# A nanobody against archaeal ribosomal protein uL13

The nanobody covers a surface of uL13, a protein of the archaeal large ribosomal subunit, formed by two helical stretches and their adjoining loops. Hydrophobic side chains lie there among lysines and arginines.

Target sequence: MTVIDGTDLVLGRMSSHIAKRLLNGEKIDLVNAERVVIIGREESATQKFRKRIELAQKGNPEKGPKYPRMPDKIVKLSIRGMLPFKKSRGRKAFENLKTHIGVPKELEKENMETVEEAKKDLERQYIRMAKLSRQLGARWH

Starting nanobody: DVQLQESGGGLVQAGGSLRLSCAASGSIDRFNIIGWWRQAPGKEREFVARIDWTDKINLADSVKGRFTISIDSAENTLALQMNRLKPEDTAVYYCFAMNIDVYWGQGTQVTVSS

The predicted pose of the binder on its target:
């Protein structure tokens, strides 16, 4: 089992890295999902995600899967989108993934990895998943 | 990146049938939602049909009983079978897929004459 610290990792790059390792059979816990970042202006990112929520709700507003607003679920969806999820190999890879807001107590003493190739550029504008999630209306701590 | 390509559009008389296909450049099995939208001239793009990752199917009320949506896993394609077509079904039909990101095809024209 591998614990990855999501702090300052760019969502897309981090998700691609994690998906590859899951397909190789690793079990991964992604912690600090709320500290994962999206590159770009805050208003642009928020508007983009609001549009995605709207599109996901058309045609099935009450009973189908919802587009997530919680940080850990957004990260989990991003990684799932890089797996052949409906096939056995992709489904088994996805079952080996857990994502977390903050660091769960049972993982506090584990060694944590980062993903250097996914680290944000210090000079680019970004929004953290925590702020995006709250702007989308999610309530969590 | 994902590319979606529609085919099967054309001209058909009212009461007729058409089958649309959408080919995806990657595995079609990775999408949270995949489906069809359409846009008539001068109108907003509207929902037609979708399949979600739990295989639940939803259809717009205007097409229920006439349209069937399906995935052909062997061909890696999404299909829309359109029966008992009406002139109001005339539109550009777009393949649509999403997870975290949204992907659209370029559209295929369906024209239903009376």
């Amino acid at each position: 089992m591998t614990v990855i610290d999501g702090t300052d990792l760019v969502l897309g790059r981090m998700s691609s890295h994690i998906a590859k390792r899951l397909l190789n059979g690793e079990k991964i816990d992604l912690v600090n999902a709320e500290r994962v970042v999206i590159i770009g202006r805050e208003e642009s990112a928020t508007q983009k995600f609001r549009k995605r929520i709207e599109l996901a709700q058309k045609g099935n507003p009450e009973k189908g899967p919802k587009y997530p607003r919680m940080p850990d679920k957004i990260v989990k969806l991003s990684i799932r989108g890089m797996l052949p999820f409906k096939k056995s190999r992709g489904r088994k890879a996805f079952e080996n993934l857990k994502t977390h807001i903050g660091v769960p107590k049972e993982l506090e003493k584990e060694n944590m990895e980062t993903v250097e190739e996914a680290k944000k550029d210090l000079e680019r504008q970004y929004i953290r998943m925590a702020k995006l999630s709250r702007q989308l209306g999610a309530r969590w701590h | 990146d994902v590319q979606l390509q529609e085919s099967g559009g054309g001209l058909v008389q009212a009461g007729g049938s058409l089958r649309l296909s959408c080919a995806a450049s990657g595995s079609i099995d990775r999408f949270n939602i995949i489906g069809w939208w359409r846009q008539a001239p001068g109108k907003e793009r509207e929902f037609v049909a979708r399949i979600d990752w739990t295989d639940k199917i939803n259809l717009a009320d205007s097409v229920k009983g006439r349209f069937t949506i399906s995935i052909d896993s062997a061909e890696n394609t999404l299909a829309l079978q359109m029966n008992r077509l009406k002139p109001e079904d005339t539109a550009v039909y777009y393949c649509f897929a999403m997870n975290i990101d949204v992907y659209w095809g370029q559209g295929t024209q369906v024209t239903v004459s009376s």

The structures and binding effects described here are all computed, and none comes from an experiment. Numbering runs sequentially along each chain and follows no antibody scheme.

In the starting model, CDR3 lies against the target's helices, around R52, L55 and L77. CDR1 and CDR2 reach target P65, R80 and K86, while framework aromatics cover target L55, K58 and G59. Each round edits the current lead, the best design so far, and is compared with it.

## CDR3 against the helices

Round 1 makes M98E in CDR3, where the methionine rests against target R52, L55, A56 and Y67. The edit is expected to hurt badly, and the nanobody can no longer be placed reliably on the target. Although target R52 offers a nearby positive charge, burying a carboxylate among these neighbours probably costs more than pairing could repay.

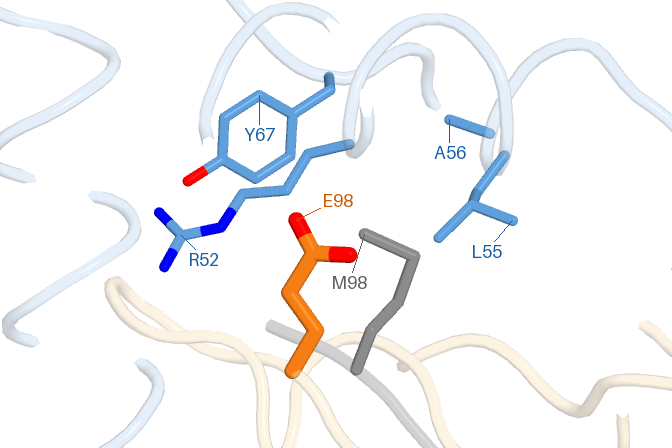
M98E beside target R52, L55, A56 and Y67, with the old side chain gray, the new one orange and the target's residues blue. Throughout, dashed lines are the polar contacts of just the one model drawn; some don't hold up in repeat predictions, and the text doesn't count them.

Round 2 tries R30Y+I100V. In CDR1, R30 hydrogen-bonds to the backbone of target G81; in CDR3, I100 contacts target F49, L77 and S78, and its backbone bonds to R52 and Y67. The pair comes out far behind in the prediction. No dependable binding geometry emerges, and the cause could be a lost hydrogen bond, a smaller hydrophobic anchor, or both.

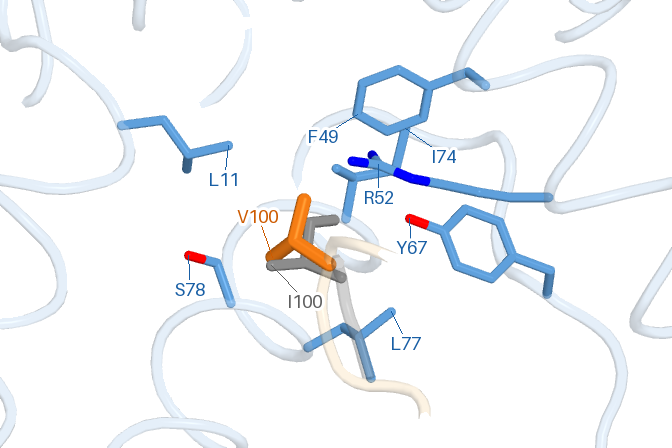
I100V among target F49, R52, Y67, L77 and S78.

## CDR2 and the end of CDR3

Round 3 makes W53Y in CDR2, where the tryptophan leans on target P65, R80 and F85. This is expected to enhance affinity, and Y53 enters the current lead. Tyrosine touches the same residues, so the contacts do not explain the gain, though a smaller ring may fit more easily.

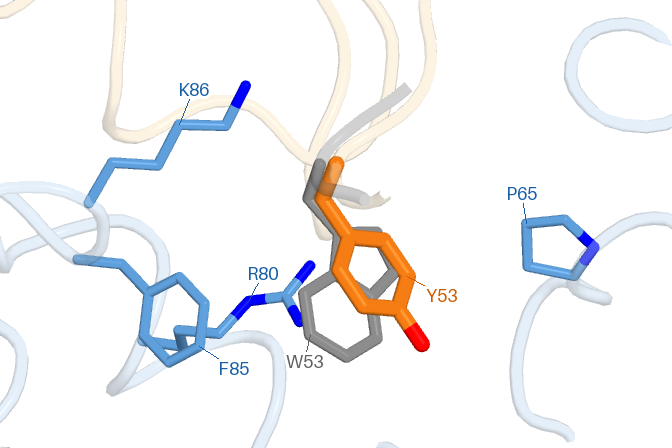
W53Y with target P65, R80, F85 and K86.

Round 4 brings K56V+V102E. The CDR2 lysine touches target P61, and the CDR3 valine lies on target R52 and L55. The pair comes out ahead in the prediction, and both edits are kept. V56 only grazes target P61, while E102 stays on L55 and forms a salt bridge with R52; binder N32 loses contact with target L77. The charge pair is a plausible cause, but this round cannot separate the edits.

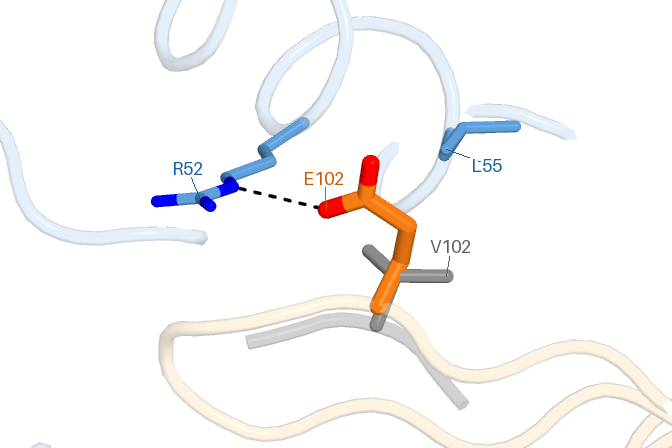
V102E next to target R52 and L55.

Round 5 tries E102I, replacing the glutamate that pairs with target R52 and touches L55. It is expected to reduce affinity sharply. Isoleucine reaches both residues but cannot make the salt bridge, and other contacts go too, including a hydrogen bond from binder R50 to target N60. Hydrophobic contact alone seems a poor substitute for charge beside this basic helix.

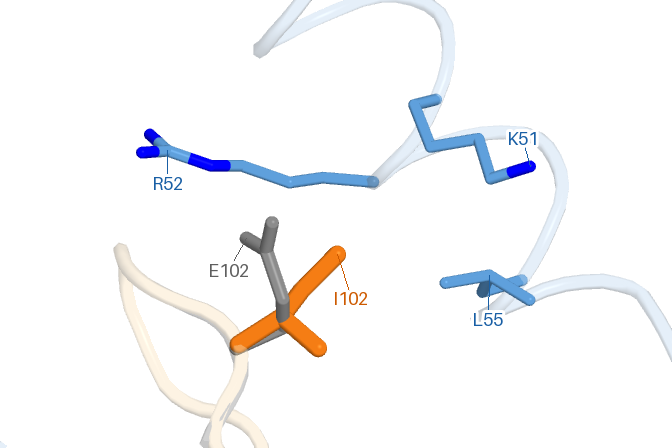
E102I facing target K51, R52 and L55.

## CDR3 around target R52 and Y67

Round 6 makes M98L, at the methionine lying against target R52, L55, A56 and Y67. The edit is expected to help and is carried forward. Leucine keeps these contacts except L55, and binder E102 switches its salt bridge from target R52 to K51. A compact, less flexible hydrophobic side chain may settle here at lower cost, though the shifted charge pair could also contribute.

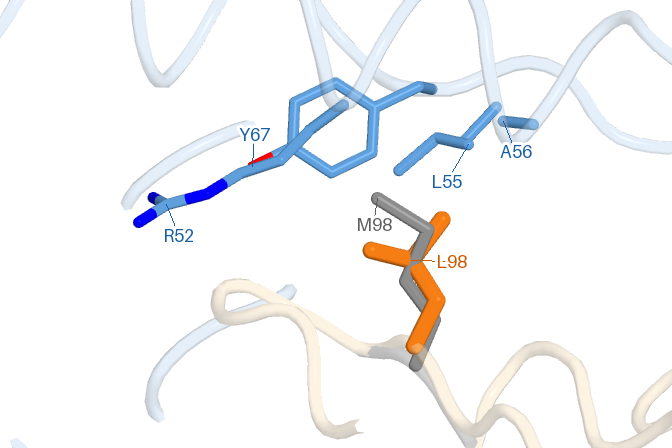
M98L against target R52, L55, A56 and Y67.

Round 7, E102V, restores the starting residue where glutamate now pairs with target K51 and touches L55. The variant comes out behind in the prediction. Valine retains only L55. Since V56 is still present, this isolates a benefit of E102, probably its charge, although charge does not explain why isoleucine suffered the larger setback.

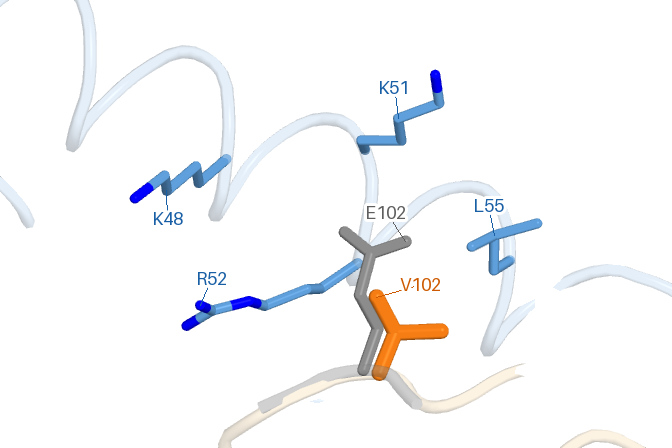
E102V near target K48, K51, R52 and L55.

Round 8 tries L98W, where leucine sits among target R52, A56 and Y67. This is expected to hurt severely. The modelled complex becomes too uncertain to read contacts from; the indole is probably too large for the space.

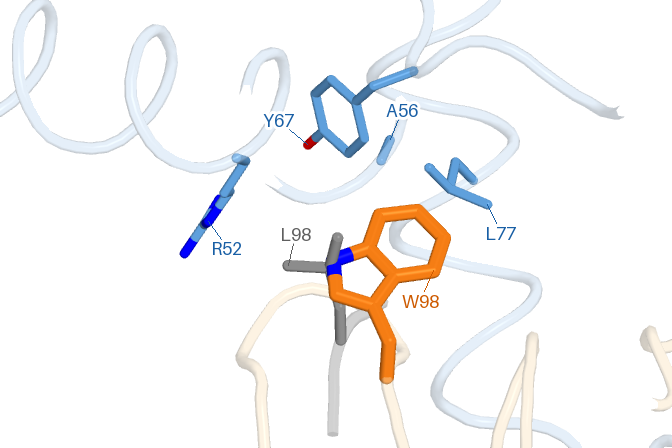
L98W with target R52, A56, Y67 and L77.

Round 9 makes I100L. The isoleucine contacts target F49, I74, L77 and S78, with backbone hydrogen bonds to R52 and Y67. The prediction is about level, so I100 stays. Leucine trades target I74 and L77 for L11 and preserves the rest, suggesting that this hydrophobic patch accepts either shape at the same volume.

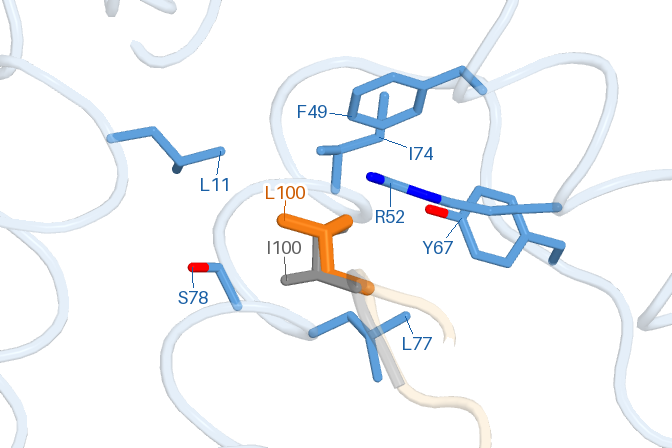
I100L among target L11, F49, I74, L77 and S78.

## Between target P65, Y67 and L77

Round 10 makes N32F in CDR1, where the asparagine hydrogen-bonds to target R80. It is expected to enhance affinity, and F32 joins the current lead. The ring gives up that bond and lies against target P65, K66, Y67 and L77. Binder N99 gains a backbone hydrogen bond to target Y67, and binder N58 bonds to the backbone of target G59, while contacts with target F85 and I74 lapse. Covering more nonpolar surface likely outweighs the losses.

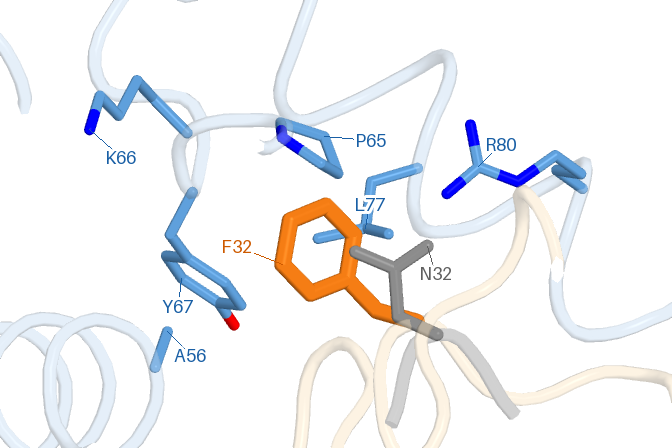
N32F beside target P65, K66, Y67, L77 and R80.

Round 11 tries N99G in CDR3, where the asparagine touches target L77 and bonds through its backbone to Y67. Predicted affinity is essentially unchanged, and N99 is retained. Glycine keeps the hydrogen bond and loses the L77 contact, so the side chain appears to add little.

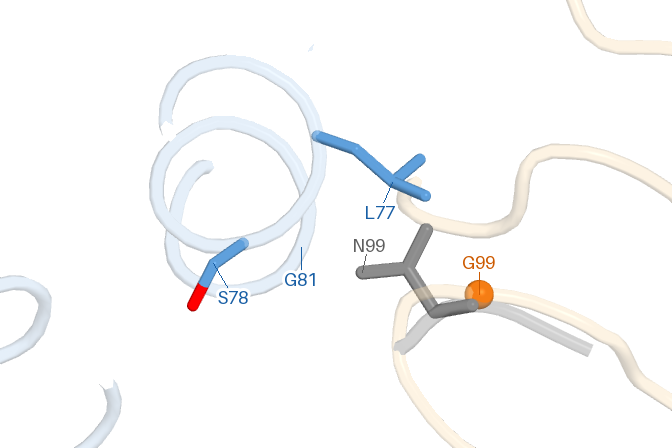
N99G near target L77, S78 and G81.

## CDR2 along the target's loops

Round 12, Y53W, returns tryptophan to where tyrosine now contacts target P65 and R80. It comes out behind in the prediction, in agreement with round 3. Tryptophan adds target L77, but binder R30 loses its hydrogen bond to target G81 as binder D29 gains one to target K86. The larger ring may be nudging CDR1 into a less favorable position.

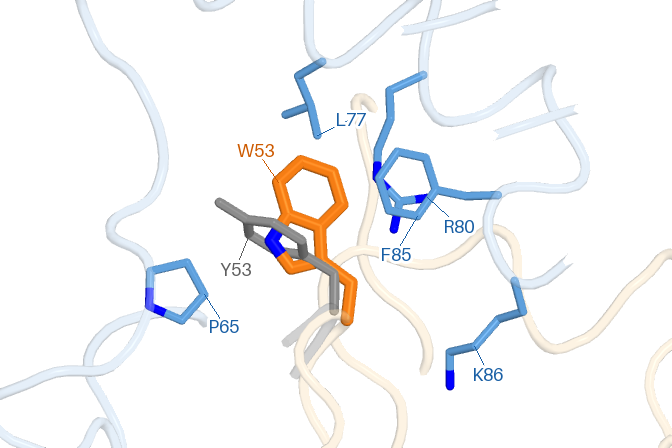
Y53W with target P65, L77, R80, F85 and K86.

Round 13 combines R50S+L98Y. In CDR2, R50 hydrogen-bonds to target N60 and the backbone of A56 and K58, and lies along G59; binder L98 contacts target R52, A56 and Y67. The pair is expected to reduce affinity greatly, and no trustworthy arrangement of the complex results. Serine is likely too short to replace arginine's network, and tyrosine may crowd position 98 as suspected for tryptophan. Either could suffice.

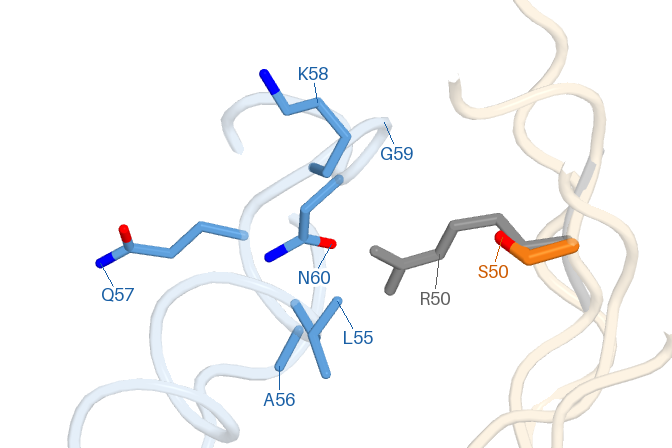
R50S, with the variant laid onto the earlier design's pose, beside target A56, K58, G59 and N60.

Round 14 makes Y53G, at the ring resting on target P65 and R80. The edit is expected to hurt. Glycine leaves target P65 and only brushes R80 and K86. Taken with the tryptophan comparisons, this suggests a site that needs filling, for which tyrosine has the best size of those tried.

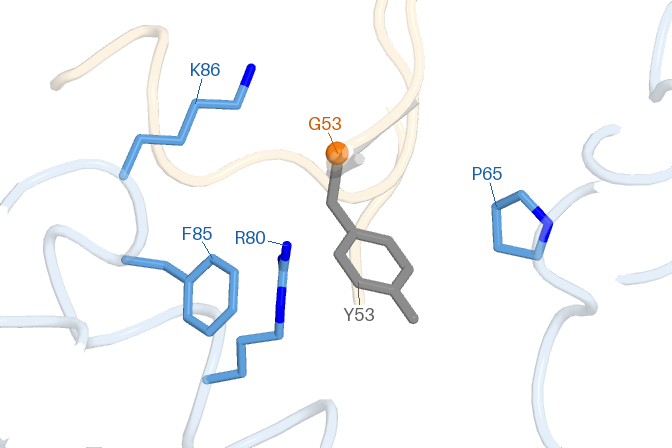
Y53G near target P65, R80, F85 and K86.

## CDR1 and CDR2 around target P65

Round 15 tries F32I, where phenylalanine spans target P65, K66, Y67 and L77. The variant comes out behind in the prediction. Isoleucine makes only glancing contact with target P65, Y67, L77 and R80, and binder N99 loses its bond to target Y67. Hydrophobicity seems insufficient without the reach and flat face of the ring.

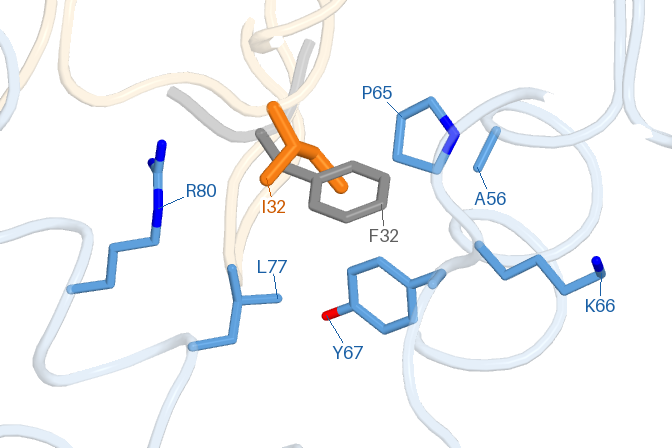
F32I among target P65, K66, Y67, L77 and R80.

Round 16 makes F32D, replacing the same ring on target P65, K66, Y67 and L77. This is expected to reduce affinity. Aspartate forms a salt bridge with target R80 but abandons the ring's contacts, and binder L98 loses target Y67. Here a charge pair apparently cannot make up for uncovered nonpolar surface.

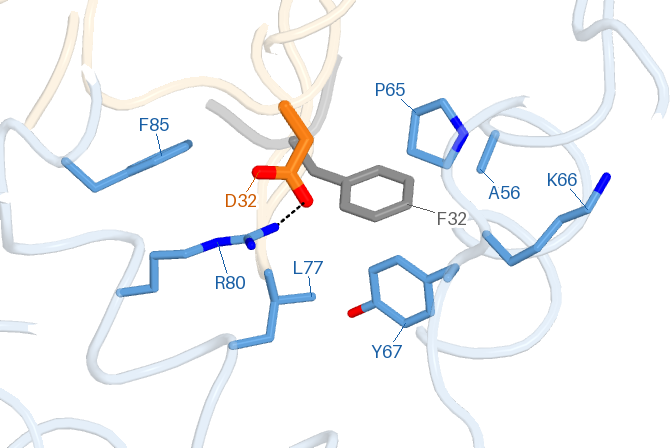
F32D with target P65, Y67, L77, R80 and F85.

Round 17 tries D52E in CDR2, where the aspartate touches target P65. The edit is expected to hurt, so D52 stays. Glutamate still touches P65, while binder N58 loses its hydrogen bond to target G59. That bond also disappears in round 11 at no evident cost, so the contacts leave this result unexplained.

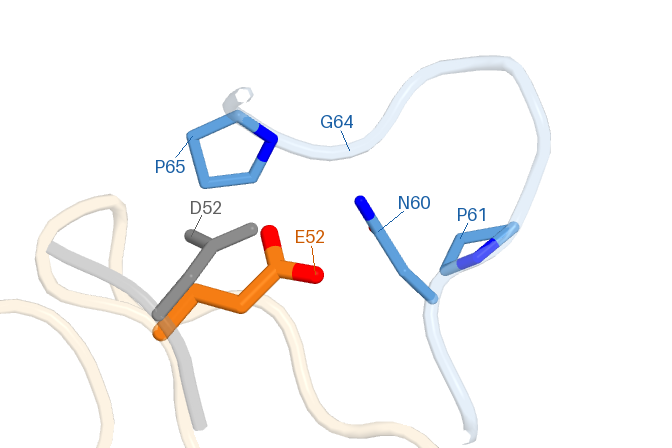
D52E beside target N60, P61, G64 and P65.

## The whole interface

The best design is the lead from round 10, carrying N32F+W53Y+K56V+M98L+V102E. It comes out far ahead of the start in the prediction, with a confidently modelled interface.

Final nanobody: DVQLQESGGGLVQAGGSLRLSCAASGSIDRFFIIGWWRQAPGKEREFVARIDYTDVINLADSVKGRFTISIDSAENTLALQMNRLKPEDTAVYYCFALNIDEYWGQGTQVTVSS

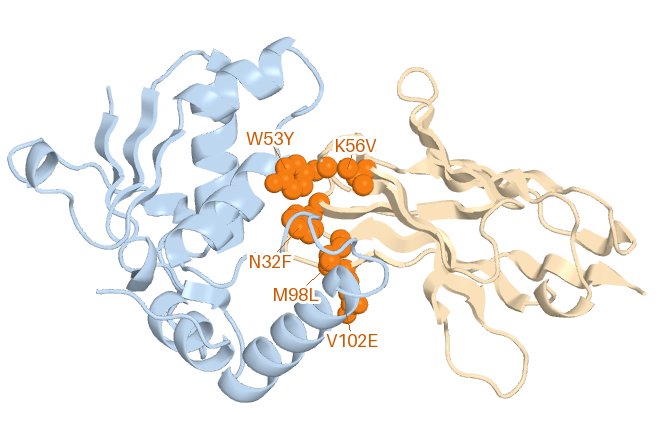
The final complex, with the target pale blue, the binder pale orange and the side chains that differ from the start as orange spheres.

The predictions favor a closely fitted hydrophobic centre. On the binder, that means leucine at 98 against target A56 and Y67, isoleucine or leucine at 100 against target F49, and phenylalanine at 32 across target P65, Y67 and L77. Around it, they favor tyrosine at 53, aspartate over glutamate at 52, and glutamate at 102 within reach of target K51 or R52. Binder position 99 tolerates glycine, and the value of V56 alone is unknown.

Binder R50's hydrogen bonds, the salt bridges from binder D55 to target K86 and binder D101 to target R52, and the aromatics over target L55 look worth preserving, though none is tested in isolation.

The predictions argue against glutamate or a bulky ring at binder position 98, valine or isoleucine at 102, tryptophan or glycine at 53, and giving up the ring at 32, even for a salt bridge.